The starting design was a 122-residue nanobody modelled against the LpdD-like chaperone-like domain-containing protein of Ligilactobacillus. All structures and outcomes were computed rather than measured, with effects on binding inferred from predicted complexes.

Target sequence: MEQREFSVTLADYTITLTALQLGRDLFVSITGGDVPHIGTLTSYAKEGVLSLQQFPSHSGRVHKDNVLAERVLTTIKPYLQGNCVLTAGVHVDGITKEQIQASFTMVDQLAEKLAQWLKTEQIMTPLPQYKKS

Starting nanobody sequence: QVQLVETGGGLVQAGGSLRLSCAASGNTSGIIQMGWYRQAPGKQRELVAAITIYGFTKYADSVQGRFTISRDNAKNAVYLQMNSLTPEDTAVYFCNADVLDLDSPDFFVDYWGQGTQVTVSS

Predicted complex (target, then binder):
Amino acid sequence: MEQREFSVTLADYTITLTALQLGRDLFVSITGGDVPHIGTLTSYAKEGVLSLQQFPSHSGRVHKDNVLAERVLTTIKPYLQGNCVLTAGVHVDGITKEQIQASFTMVDQLAEKLAQWLKTEQIMTPLPQYKKS
Amino acid sequence: QVQLVETGGGLVQAGGSLRLSCAASGNTSGIIQMGWYRQAPGKQRELVAAITIYGFTKYADSVQGRFTISRDNAKNAVYLQMNSLTPEDTAVYFCNADVLDLDSPDFFVDYWGQGTQVTVSS
Repeated sequence: MEQREFSVTLADYTITLTALQLGRDLFVSITGGDVPHIGTLTSYAKEGVLSLQQFPSHSGRVHKDNVLAERVLTTIKPYLQGNCVLTAGVHVDGITKEQIQASFTMVDQLAEKLAQWLKTEQIMTPLPQYKKS
Repeated sequence: QVQLVETGGGLVQAGGSLRLSCAASGNTSGIIQMGWYRQAPGKQRELVAAITIYGFTKYADSVQGRFTISRDNAKNAVYLQMNSLTPEDTAVYFCNADVLDLDSPDFFVDYWGQGTQVTVSS
């Protein structure tokens, strides 16, 4: 129950989002295309510090990987209860203009699915909320 | 095409502060990231700080905790607050914009400003 996986296929390839709840914190992995990997690390801290780390890579996917994660985080940020770490690594050999456009559409759909799951978890918070806090 | 104009450089004593500004103009709709690079004489250009359109930041280790990058989305401008400056920070500072351009051969294009000199005296 603390883990979910969502996938969207468009323009002949798939992007997969895996989310793991670690107490109040969230770990998210975004992968897709021909070679899943970790290209970027994007993080959100409770104090609102937003940070990015881009790992060295051989070509072509650095800028879009973090952009994908950042779109997801922007959508889910209102529903986060703690820290969030996102990794992204999407690689399509010979990626086309249409596939780049599709990646934004796909991660927006994945972000919405993740947001809905996070909302459900908040509503289904363990029942005895008869405490004052 | 994007044009970048830097301001705010100059001469400052060690321990002092400067604030750099960069305004983007032209076809700015595809900008996904803006930032600052610097180049000292005889050295390679290096990243100082970057900020994405969603507000995510990256800093070089050498400036972490001393420099703060920020962005004004309405003005398409980025700012670099540089505190606790040392002579090692002396360099030409270049504004950079990374632009998604689906009509370009590589889909992403870097644009550079002319640079602004920062000189930190001991």

Residues were numbered sequentially along each chain, without an antibody numbering scheme. In the starting model, all three binding loops (CDRs) met the target. I32 of CDR1 rested on target V67, in a helix that also received T52 and Y54 of CDR2: the former hydrogen-bonded to target E70, and the latter lay against E70 and R71. Binder F56 nestled among target T42, L50, S51, E70 and L73, while binder T57 formed backbone hydrogen bonds with target L50 and L52.

CDR3 covered a second helical stretch, placing L100 against target F104, L102 against target K97, I100 and Q101, and F107 against target K97 and I100. Binder D103 formed a salt bridge with target K97, and binder F108 reached K64 in a target loop.

## L102F

In the L102F variant, the binder's predicted hold on the target was far weaker. The CDR3 leucine had fitted against target K97, I100 and Q101, whereas the phenylalanine variant could not be placed reliably. Both side chains are hydrophobic, so the larger, rigid ring may have been the wrong shape for this helical surface. The starting design remained the current lead.

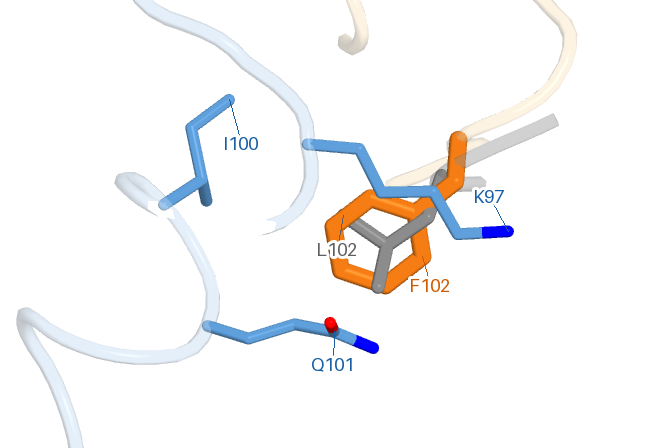
L102F beside target K97, I100 and Q101, with the old side chain in gray, the new one in orange and target residues in blue. Throughout, dashed lines are the polar contacts of just the one model drawn; the description keeps to bonds found in a majority of the models.

## T57D/L102I

Once T57D/L102I was made, the binder was predicted to grip far more loosely than the current lead, and the pair was discarded. No dependable binding mode emerged. Aspartate brought a charge to the CDR2 segment that had bonded with target L50 and L52, while isoleucine moved the branch point of the side chain facing target I100. Either could have been responsible.

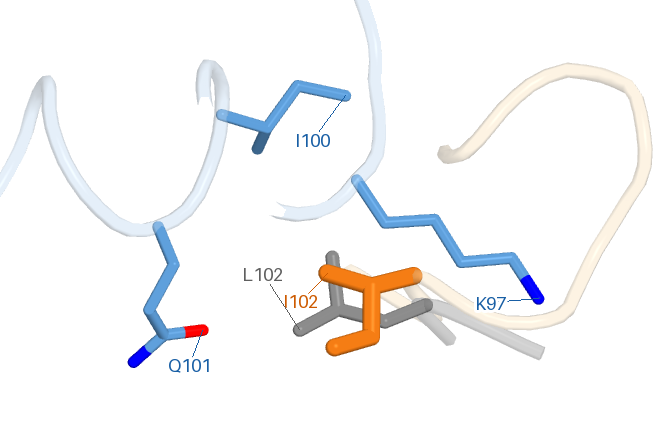
The L102I substitution with target K97, I100 and Q101.

## Q33M

Set against the current lead, Q33M outperformed it in predicted binding. The CDR1 glutamine had only grazed target L52 and Q54, and methionine did likewise while also brushing N66. Elsewhere, binder K58 gained contact with target L52, and binder Y54 lost contact with target R71. A flexible, less polar side chain may have suited this edge of the interface, although such light contacts explained little. The variant became the current lead.

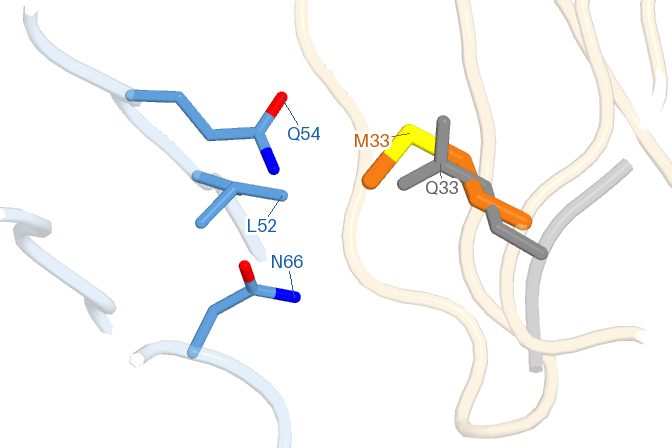
Q33M with target L52, Q54 and N66.

## I32P/L102V

I32P/L102V rendered the binder far less potent in predicted binding, leaving its position on the target uncertain. Proline could have distorted CDR1 where isoleucine had met target V67, and the shorter valine might have fallen short of target K97, I100 and Q101. The effects could not be separated, and neither substitution was kept.

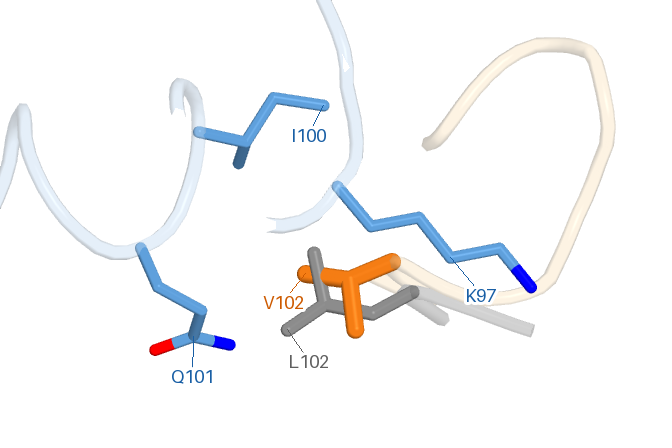
The L102V substitution with target K97, I100 and Q101.

## D98Y

Swapping in D98Y produced a weaker predicted binder. In the current lead, this CDR3 aspartate lay against target K64 and formed a salt bridge with it, whereas tyrosine found no consistent partner. Losing the charge pair probably outweighed the restored contact between binder Y54 and target R71. The lead was unchanged.

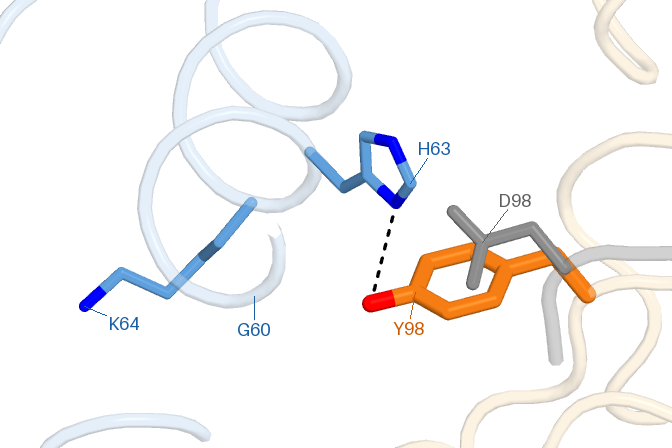
D98Y with target G60, H63 and K64.

## I32L

The binder was altered by I32L, and its modelled grip stayed about as it was. Leucine rested on target V67 as isoleucine had, and binder Y54 regained target R71. The valine apparently accepted either aliphatic isomer as a neighbour. The substitution was not carried forward.

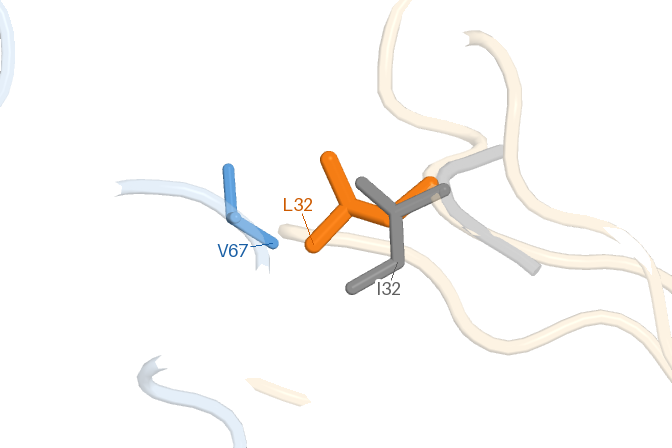
I32L with target V67.

## M33F

In the M33F variant, the computed hold on the target was weaker. Methionine had skimmed target L52, Q54 and N66, but phenylalanine kept only a faint contact with Q54. A rigid ring may have followed this surface less well than a flexible chain, and the lead retained methionine.

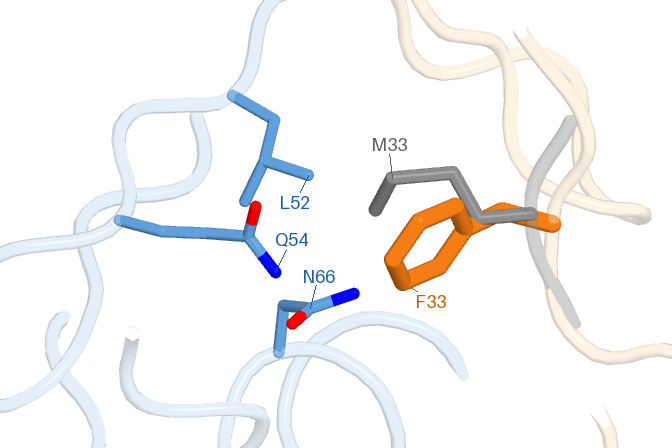
M33F with target L52, Q54 and N66.

## I32Y/D98Y

With I32Y/D98Y in place, the binder was expected to grip more tightly than the current lead. Binder Y32 preserved the contact with target V67 and extended to E70, forming a hydrogen bond that isoleucine's side chain could not offer. Binder Y98 lay against target K64, without the former salt bridge. The nanobody also shifted: its Y54 regained target R71, its F56 exchanged target T42 for Y44 and T74, and its T52 lost both the hydrogen bond and close contact with target E70.

Because D98Y alone had been unfavorable, the gain appeared to require Y32, although I32Y was never examined by itself. Both substitutions joined Q33M in the current lead.

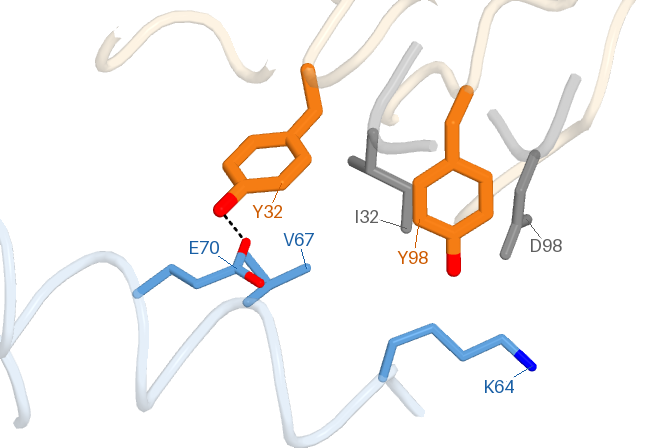
I32Y/D98Y with target K64, V67 and E70.

## Y32K

Compared with the current lead, Y32K underperformed by a wide margin in the predictions and was dropped. Lysine gave up the tyrosine's interactions with target V67 and E70 and sat near target R71, where the like charges probably repelled. CDR2 contacts also changed, with losses that included the backbone bond from binder T57 to target G48. An acidic residue nearby was evidently no guarantee that lysine would pair with it.

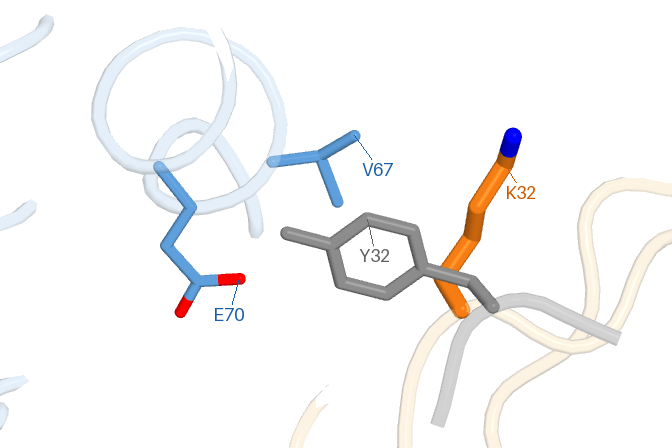
Y32K with target V67 and E70.

## T52K

T52K made the binder much less effective at binding in the computed comparison. The CDR2 threonine had by now only a marginal contact with target E70. Lysine might in principle have paired with that glutamate, but no credible complex was obtained, perhaps because the long chain lacked room. Threonine was retained.

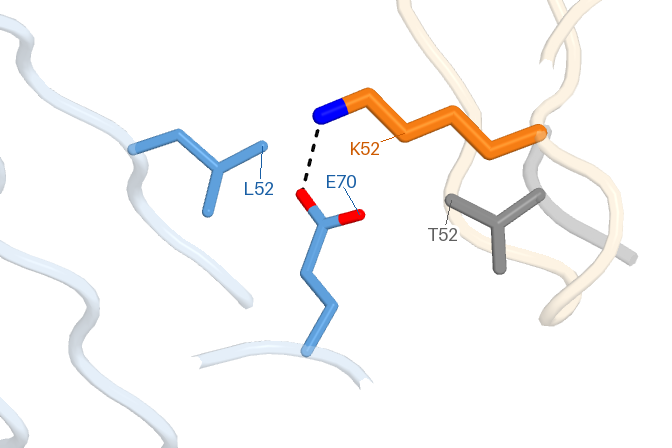
T52K with target L52 and E70.

## Y54M/F107Y

Introducing Y54M/F107Y left a far weaker predicted binder with no well-defined placement. Binder Y54 had covered target E70, R71 and T74 and hydrogen-bonded to R71, while binder F107 had lain against target I95, T96, K97 and I100. Removing the first ring or adding a hydroxyl to the second could each have been costly. Neither change was adopted.

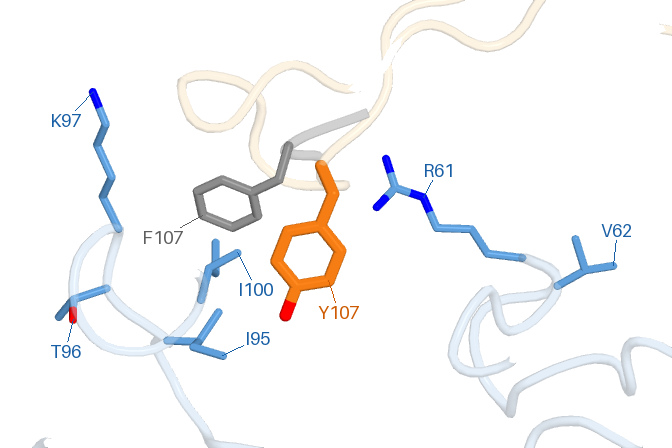
The F107Y substitution with target R61, V62, I95, T96, K97 and I100.

## F56I

The binder was modified by F56I, which greatly loosened its predicted grip. The CDR2 phenylalanine had spanned target Y44 in a strand, L50 in a loop, and E70, L73, T74 and K77 in the helix. The isoleucine variant could not be positioned with confidence, suggesting that a smaller, branched hydrophobe did not fill the space taken by the ring. The lead kept F56.

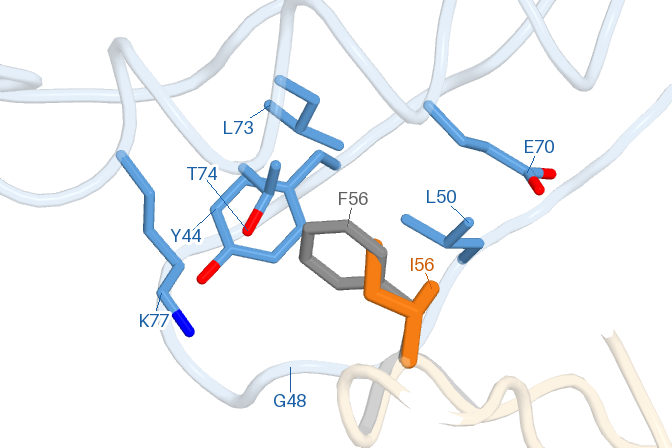
F56I laid onto the earlier design's pose, with target Y44, G48, L50, E70, L73, T74 and K77.

## Y98N

In the Y98N variant, the modelled hold was far weaker. Asparagine scarcely reached target K64, on which tyrosine had leaned. The nanobody moved, separating its Y32 from target E70 and its F56 from target Y44 and K77. The bulk of Y98 may therefore have supported the orientation adopted alongside Y32, despite being unhelpful alongside I32. Tyrosine stayed in the lead.

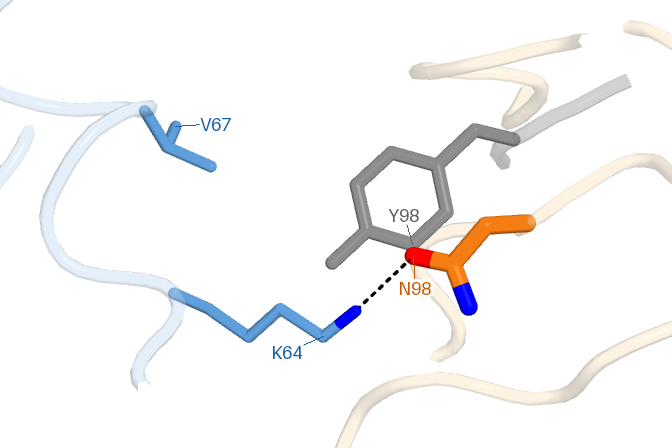
Y98N with target K64 and V67.

## Y32W/Y54Q

Once Y32W/Y54Q was introduced, the predicted grip was much looser than that of the current lead, and the binding geometry was unresolved. The pair removed two tyrosines that had hydrogen-bonded to the same target helix, at E70 and R71 respectively. Tryptophan may have been too bulky, or glutamine a poor replacement for a flat ring. Both were set aside.

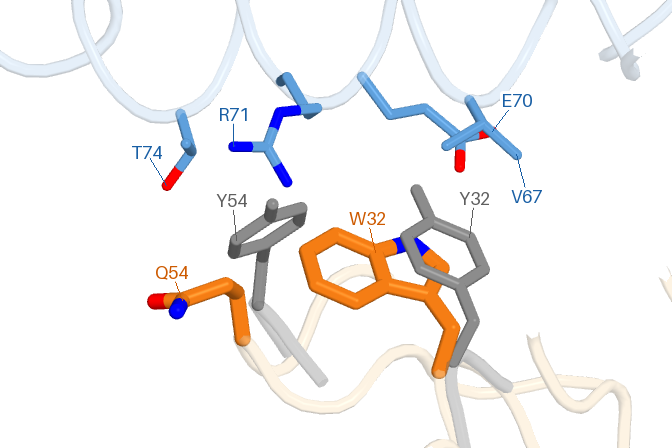
Y32W/Y54Q laid onto the earlier design's pose, with target V67, E70, R71 and T74.

## Y32G/L102V

Against the current lead, Y32G/L102V fell far behind in predicted binding and gave no trustworthy complex. Glycine removed the side chain that had engaged target V67 and E70, while valine shortened the one facing target K97, I100 and Q101. Since L102V again came with a change at binder position 32, its own effect remained unknown. The lead was unchanged.

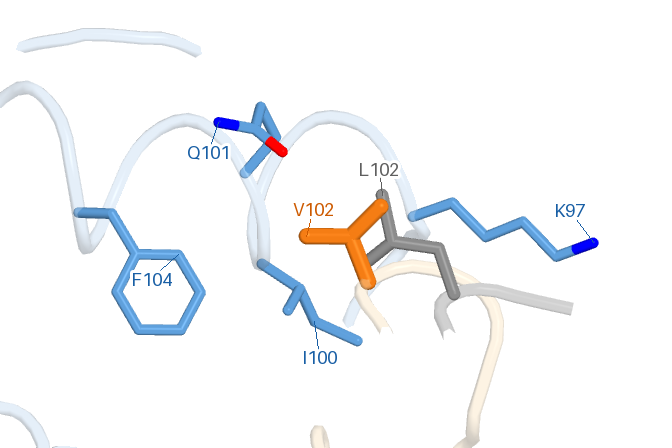
The L102V substitution with target K97, I100, Q101 and F104.

## F107R

F107R rendered the nanobody a far less potent binder in the prediction, without a reliable orientation. The CDR3 phenylalanine had covered target I95, T96, K97 and I100, where a loop ran into a helix. Arginine plausibly suited neither the hydrophobic isoleucines nor the positive lysine, and it was not kept.

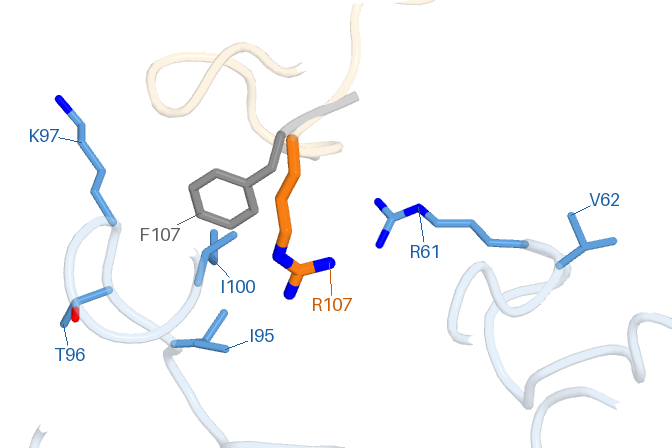
F107R with target R61, V62, I95, T96, K97 and I100.

## Y54P

With Y54P swapped in, the design ended up a much weaker predicted binder, and its contacts could not be assigned. Proline removed the ring lying along target E70, R71 and T74, together with the hydrogen bond to R71. It may also have bent CDR2 and displaced neighbouring binder residues. The lead retained tyrosine.

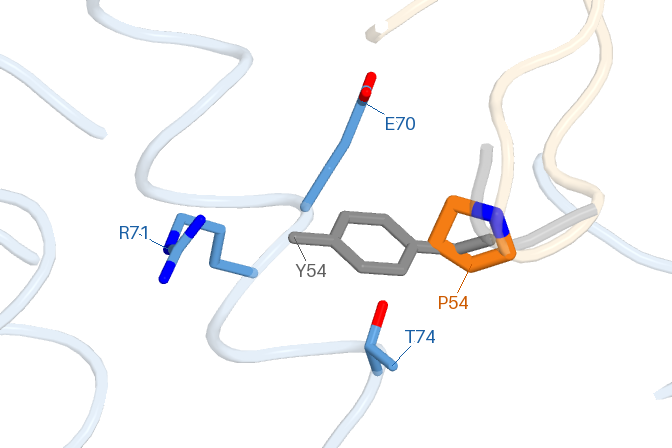
Y54P with target E70, R71 and T74.

## K58R

The binder was altered by K58R, and its predicted grip was thereby tightened. The CDR2 lysine had touched target L50 and formed a salt bridge with target E70, whereas arginine lay against both L50 and L52. Its broad guanidinium group may have covered this surface better. The contacts explained the gain only partly, since the salt bridge disappeared, as did the contact between binder Y98 and target K64. The substitution was carried forward.

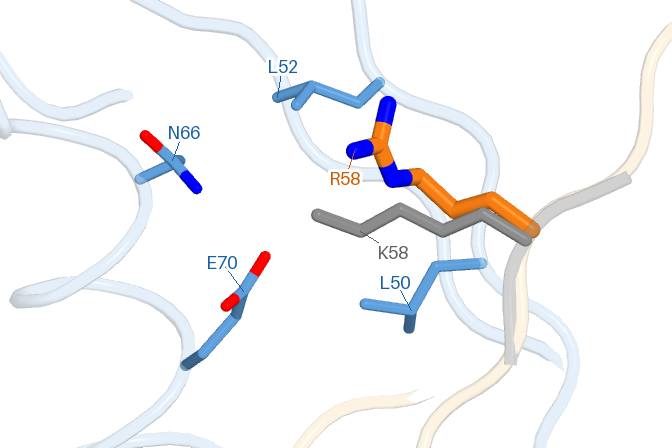
K58R with target L50, L52, N66 and E70.

## The resulting design and the target's preferences

The best design overall carried I32Y/Q33M/K58R/D98Y. It was predicted to bind far better than the starting nanobody, and its interface was modelled with confidence.

Final nanobody sequence: QVQLVETGGGLVQAGGSLRLSCAASGNTSGIYMMGWYRQAPGKQRELVAAITIYGFTRYADSVQGRFTISRDNAKNAVYLQMNSLTPEDTAVYFCNAYVLDLDSPDFFVDYWGQGTQVTVSS

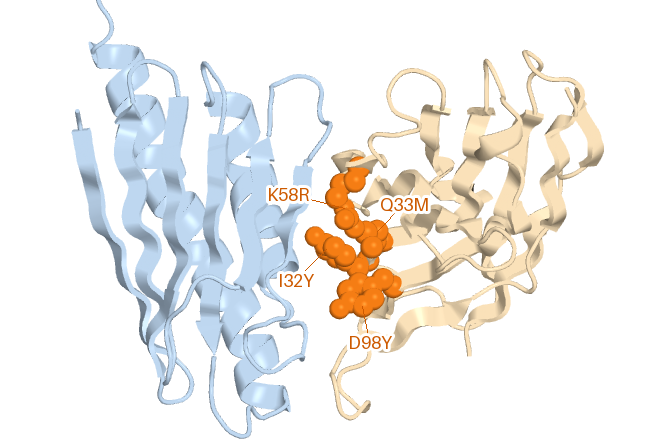
The whole final complex, with the target in pale blue, the binder in pale orange and side chains that differ from the start as orange spheres.

The predictions favored aromatic side chains along the target helix bearing V67 to T74. Tyrosine at binder position 32 combined contact with target V67 and a hydrogen bond to E70, tyrosine at 54 lay along the helix, and phenylalanine at 56 bridged it to target Y44 and L50. Beside them, binder T57 paired with the backbone of target G48 and L50, binder R58 covered target L50 and L52, and binder Y59 met target V49.

At the second helical stretch, the favored design kept the hydrophobic CDR3 residues L100, L102 and F107, with the acidic D103 opposite target K97. At the margins, flexible methionine was preferred at binder position 33, and tyrosine at 98 was favored only in company with Y32.

The predictions argued against positive charge at binder positions 32, 52 and 107, phenylalanine at 33 or 102, proline at 54, isoleucine at 56 and asparagine at 98. Even exchanges between hydrophobic residues could be very costly, suggesting that this target called for side chains matched in shape as well as polarity.